# Shaping a nanobody against HypA

How does a binder grip a surface where oily side chains lie close to charged ones? Covering hydrocarbon releases ordered water, but covering a charge is costly unless a partner replaces the water it loses. That is the problem posed by this site on hydrogenase maturation factor HypA, from an unclassified Helicobacter. Every structure and outcome here is a model's prediction, and none comes from an experiment.

Target sequence: MHEYSIASHLLSLCEENFEQALKDSAPSTLEKAYISKIVVSIGERSNIEPKLLESAFSILKVESACTKDSILELTKIPLSLKCKECGFTFHSTTSPLCPNCHSTNTDIVDGREIRLEKLEIEN

Starting nanobody (VHH): QVQLVESGGGLVQSGDSLRLSCTASGRISGFFRMGWYRQAPGKRRELVADIDFFGDPDYADSVKGRFTISRDNTKDTVYLQMNSLKPEDTAVYYCNALEFLRGGDYWGKGTQVTVSS

Residues are numbered sequentially along each chain, with no antibody numbering scheme. Each step makes substitutions in the template, meaning the best binder so far, and is judged against it.

## Phe53Ser, Phe54Tyr and Leu101Ala

How do Phe53Ser, Phe54Tyr and Leu101Ala affect binding? Unfavourably: binding is predicted to suffer. Together they trim hydrocarbon and add hydroxyls across the binder's CDR2 and CDR3 loops. Neither the starting design nor this variant docks convincingly, so contacts cannot explain the result.

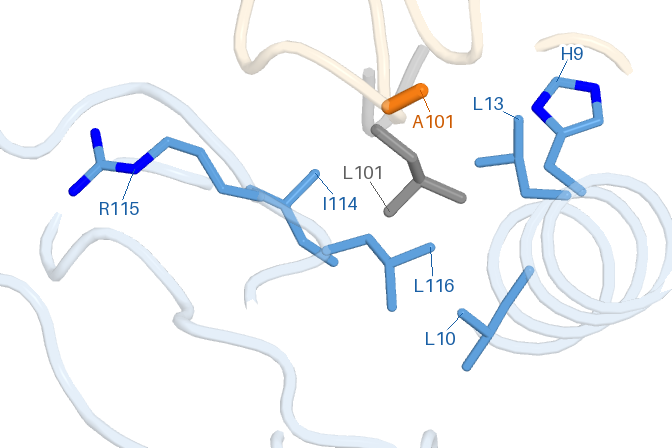
Leu101Ala with target His9, Leu10, Leu13, Ile114, Arg115 and Leu116; close-ups show the old side chain in gray, the new in orange and target residues in blue. In every panel, a dashed line is a polar contact in that particular model; the text goes by what most predictions agree on, which may be fewer bonds.

## Phe100Arg

Is the binder weaker or stronger with Phe100Arg? Weaker, by prediction. A CDR3 ring becomes a flexible positive side chain. With the docking uncertain for both, a preference for hydrocarbon here is only a guess.

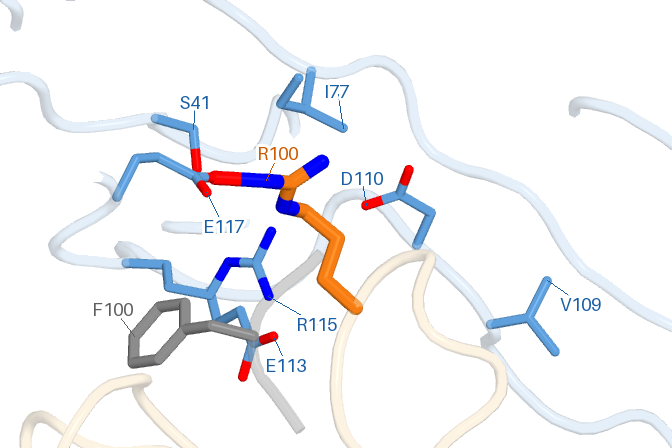
Phe100Arg, with the old binder laid onto the new pose, and target residues including Asp110, Glu113, Arg115 and Glu117.

## Asp56Asn, Phe100Val and Leu101Tyr

Would Asp56Asn, Phe100Val and Leu101Tyr help or hurt? They are expected to hurt. CDR2 loses a negative charge, while CDR3 shrinks at one position and grows at the next. No dependable pose shows which change matters.

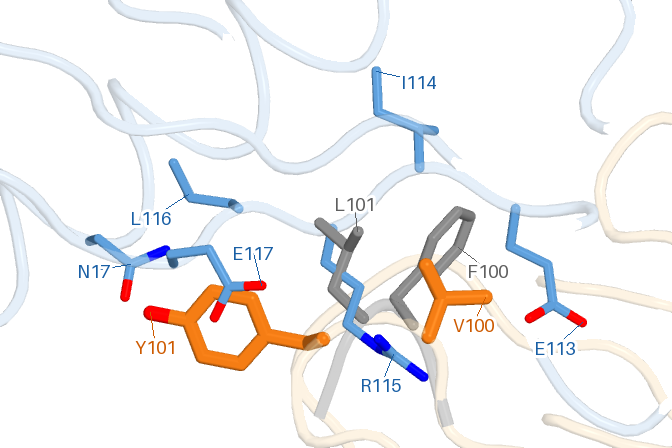
Leu101Tyr and Phe100Val, with the old binder laid onto the new pose, and target Asn17 and Glu113 through Glu117.

## Arg33Gln, Phe54Ser and Leu98Asn

Do Arg33Gln, Phe54Ser and Leu98Asn impair binding? Yes, modelled binding is impaired. Each CDR receives a neutral polar residue in place of a charged or oily one. The binder's placement remains unresolved, leaving the cause open.

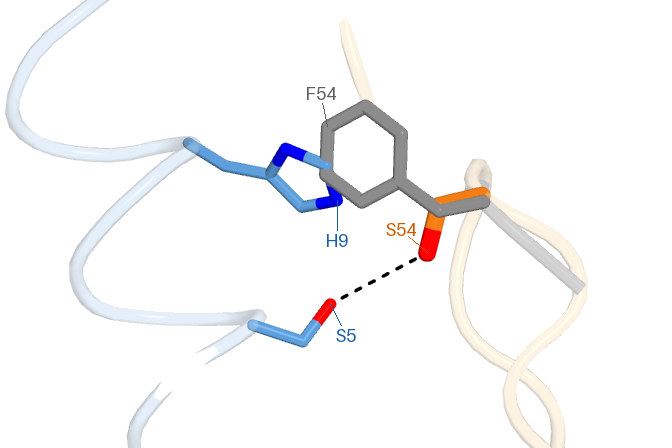
Phe54Ser, with the old binder laid onto the new pose, and target Ser5 and His9.

## Leu101Lys

What happens to affinity with Leu101Lys? Predicted affinity falls. Lysine's charge would be expensive to bury where a CDR3 leucine might sit comfortably, though no reliable pose supports that explanation.

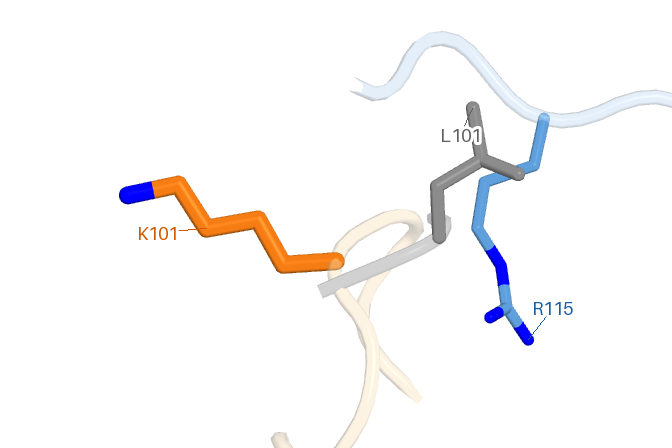
Leu101Lys, with the old binder laid onto the new pose, and target Arg115.

## Arg102Tyr

Suppose someone claims that Arg102Tyr makes a better binder than the template. Should we agree? No, the two are predicted to be about equal. Exchanging this CDR3 charge for a ring leaves the docking as uncertain as before, and the starting design remains the template.

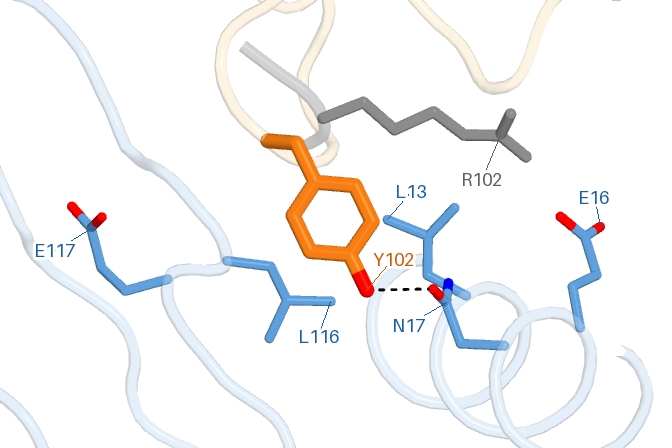
Arg102Tyr with target Leu13, Glu16, Asn17, Leu116 and Glu117.

## Leu98Arg

What is the effect of Leu98Arg? Favourable: computed binding improves. The leucine version has no trustworthy pose, whereas the variant settles onto the target, with Arg98 in CDR3 forming a salt bridge to Glu113 in a target loop. Supplying a partner for that carboxylate plausibly helps fix the binder's orientation. Leu98Arg joins the template.

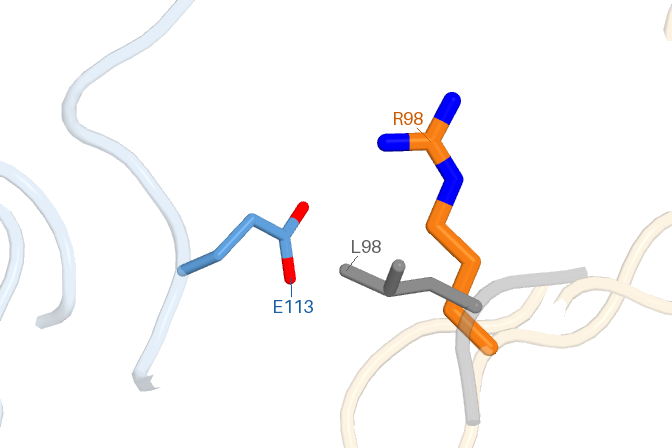
Leu98Arg with target Glu113.

## Phe32Tyr, Arg33Trp and Asp58Tyr

Do Phe32Tyr, Arg33Trp and Asp58Tyr make the binder weaker or stronger? Weaker, the model predicts. In the template's CDR1, Phe32 rests against target Ser46, Ile48, Glu113 and Ile114. Binder Arg33 pairs with target Glu113 and hydrogen-bonds to the backbone of target Arg112, despite lying near its like charge. Asp58, in CDR2, forms a salt bridge with that same arginine.

The variant has no convincing pose. Rings cannot replace the two salt bridges, which is a likely reason, although the three effects cannot be separated.

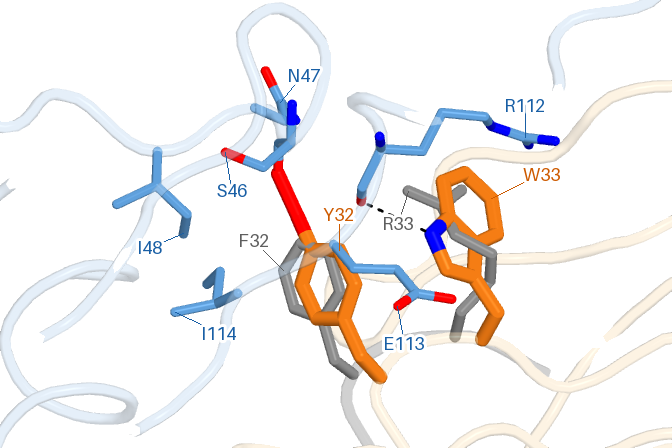
Phe32Tyr and Arg33Trp with target Ser46, Asn47, Ile48, Arg112, Glu113 and Ile114.

## Phe53Tyr

Does Phe53Tyr help or hurt the interaction? It is predicted to help. Phe53, in CDR2, lies against Ser5 on a target helix, while tyrosine only grazes target Ser5 and His9. A hydroxyl may suit these polar neighbours, but such faint contacts do not explain the gain. The template takes on Phe53Tyr.

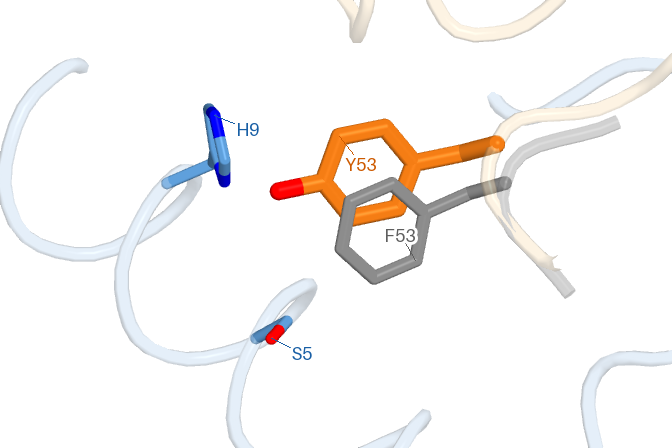
Phe53Tyr with target Ser5 and His9.

## Phe32Tyr, Phe54Ser and Asp56Asn

Is binding impaired by Phe32Tyr, Phe54Ser and Asp56Asn? Yes, severely, according to the prediction. In the template, Phe32 and Phe54 both press on target Ile48, with Phe54 also covering target His2 and Ile6. Binder Asp56 hydrogen-bonds to target Asn47.

The variant loses its defined pose. Removing one ring and making the other more polar may undo the packing around the target's Ile48, though the lost aspartate could also contribute.

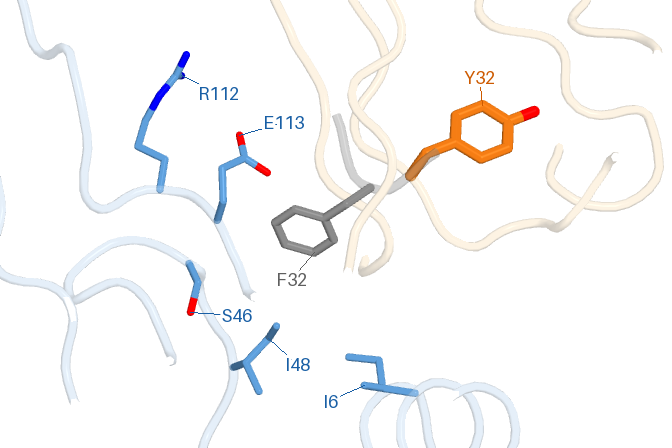
Phe32Tyr with target Ile6, Ser46, Ile48, Arg112 and Glu113.

## Phe100Asn

Where does affinity go with Phe100Asn? Computed affinity falls steeply. The template's Phe100 leans on Ile6 and His9 of the target helix, and with asparagine the docking becomes uncertain. A small polar amide is probably a poor cover for this surface. The earlier loss with arginine also fits a need for a sizeable nonpolar side chain.

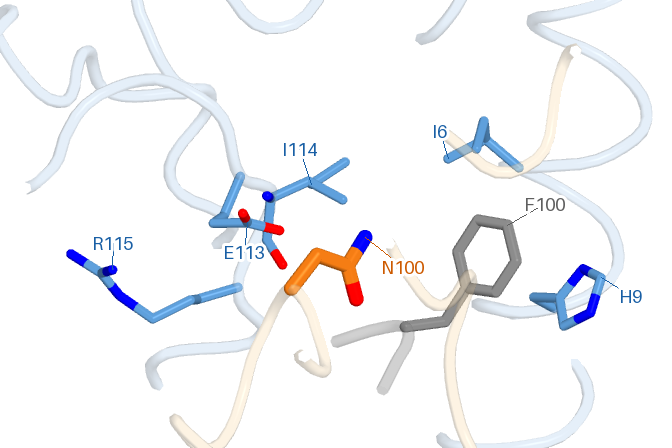
Phe100Asn, with the variant laid onto the earlier design's pose, and target Ile6, His9, Glu113, Ile114 and Arg115.

## Arg33Tyr, Phe100Arg and Arg102Pro

Is it fair to claim that Arg33Tyr, Phe100Arg and Arg102Pro improve on the template? No, predicted binding is far worse. The template uses Arg33 to pair with target Glu113 and Phe100 to cover the helix. Its Arg102 lies along target Leu13 and forms a salt bridge with target Glu16.

No credible pose survives. Two charge pairs are removed, a charge replaces a packing ring, and proline constrains the CDR3 backbone. Any of these could contribute.

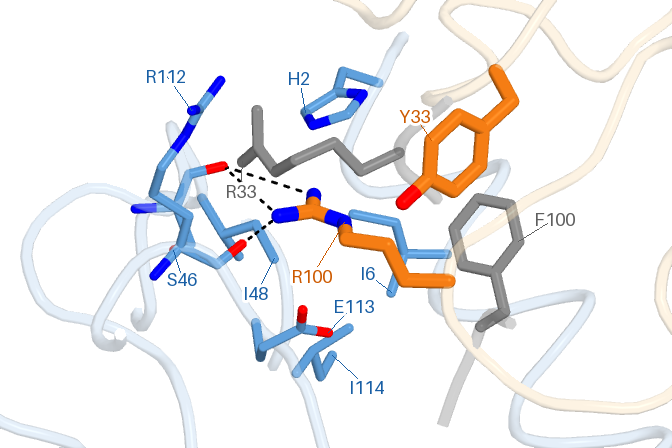
Phe100Arg and Arg33Tyr with target His2, Ile6, Ser46, Ile48, Arg112, Glu113 and Ile114.

## Asp52Asn, Tyr53Leu and Arg98Tyr

How would you describe the effect of Asp52Asn, Tyr53Leu and Arg98Tyr? Unfavourable: modelled binding suffers. In CDR2, Asp52 hydrogen-bonds to target Asn47, whereas asparagine merely brushes target Ser46 and Asn47. Leu53 trades tyrosine's light contact with target Ser5 and His9 for an equally light one with target Ile6.

Tyr98 still lies against target Glu113 but cannot form arginine's salt bridge. That loss is a plausible cause, though it is not isolated here.

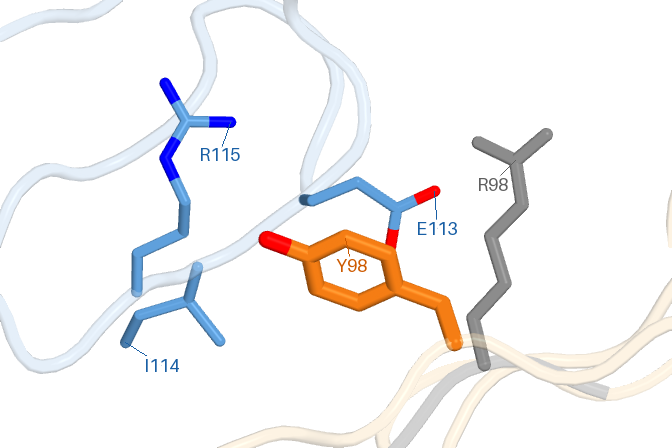
Arg98Tyr with target Glu113, Ile114 and Arg115.

## Phe32Met

Weaker or stronger with Phe32Met? The prediction is weaker. Methionine keeps phenylalanine's contacts with target Ser46 and Ile48 but loses the one with target Glu113. A broad, rigid ring seems to span these target loops better than a slender, flexible chain.

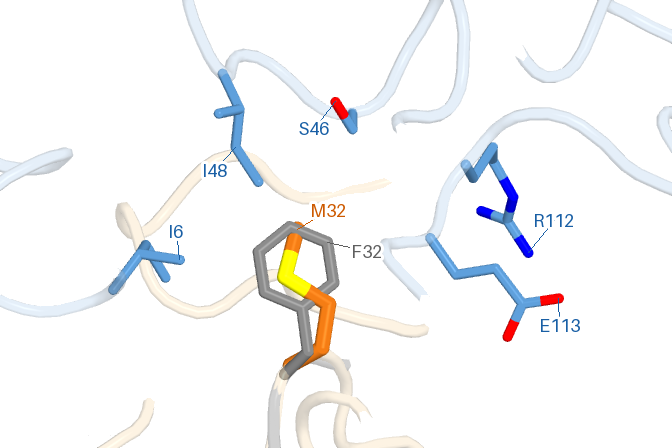
Phe32Met with target Ile6, Ser46, Ile48, Arg112 and Glu113.

## Gly30Ala, Phe100Met and Leu101Phe

Would Gly30Ala, Phe100Met and Leu101Phe help or hurt? They are predicted to help greatly. Gly30, in CDR1, has no consistent target contact, while alanine's methyl meets target His9. Met100 preserves phenylalanine's packing against target Ile6 and His9, fitting the idea that this position needs nonpolar bulk.

Leu101 sits between the target's helix (His9, Leu10, Leu13) and strand (Ile114, Arg115, Leu116). Phe101 lets go of Arg115, keeps the rest and also reaches target Ile6 and Val40. Both versions make backbone-to-backbone hydrogen bonds with target Ile114 and Leu116. Fuller occupation of this oily groove is an attractive explanation, but the credit belongs to the set. All three substitutions enter the template.

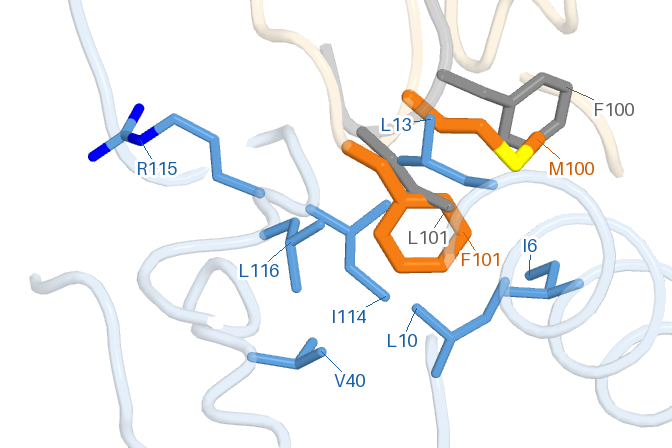
Leu101Phe and Phe100Met with target Ile6, Leu10, Leu13, Val40, Ile114, Arg115 and Leu116.

## Asp52Asn

Does Asp52Asn impair binding? No, predicted binding is about unchanged. In this template, Asp52 only skims target Ser46 and Asn47. Asparagine donates a hydrogen bond to the backbone of target Ser46, and binder Phe101 gains contact with target Arg115. The new bond may simply replace one with water. The template keeps Asp52.

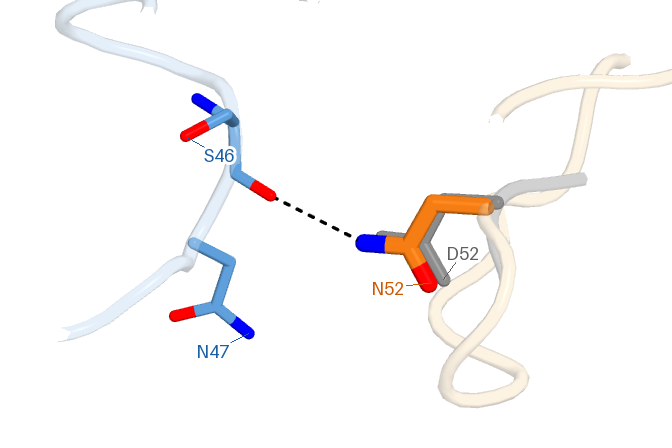
Asp52Asn with target Ser46 and Asn47.

## The resulting design

The best design carries Gly30Ala, Phe53Tyr, Leu98Arg, Phe100Met and Leu101Phe. It is predicted to bind far better than the starting nanobody, with a confidently modelled interface.

Its sequence: QVQLVESGGGLVQSGDSLRLSCTASGRISAFFRMGWYRQAPGKRRELVADIDYFGDPDYADSVKGRFTISRDNTKDTVYLQMNSLKPEDTAVYYCNAREMFRGGDYWGKGTQVTVSS

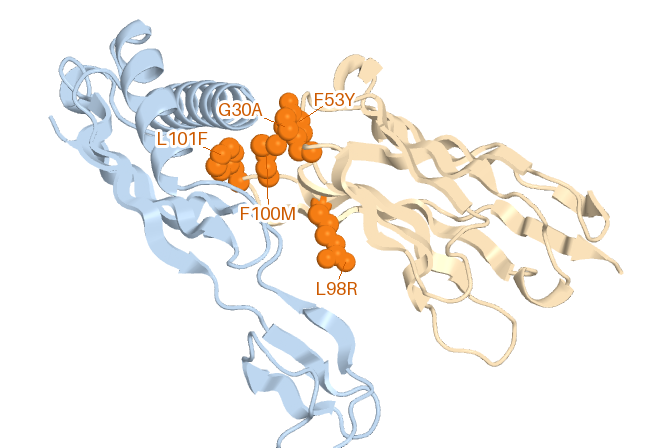
The whole final complex, with the target in pale blue, the binder in pale orange and the side chains that differ from the start as orange spheres.

## What this target wants

The predictions favour a large hydrophobic residue at binder position 101, filling the groove between helix and strand while its backbone pairs with target Ile114 and Leu116. Beside it, position 100 suits methionine or phenylalanine against target Ile6 and His9. Binder Phe32 and Phe54 cover target Ile48. At the helix, binder Ala30 touches target His9, and in the final model binder Tyr53 hydrogen-bonds to it and packs against target Ser5.

Around this core, the models favour complementary charges. Binder Arg33 pairs with target Glu113, binder Asp50 and Asp58 with target Arg112, and binder Arg102 with target Glu16. Arginine is also favoured at binder position 98, although its salt bridge to target Glu113 becomes a packing contact in the final model. Framework Arg44 adds a hydrogen bond to the backbone of target Lys84, while binder position 52 accepts aspartate or asparagine.

The predictions argue against asparagine or arginine at binder position 100, lysine at 101 and methionine at 32. More tentatively, since the evidence comes from combined substitutions, they discourage shrinking binder Phe54 or replacing the charges that face the target's Arg112 and Glu113.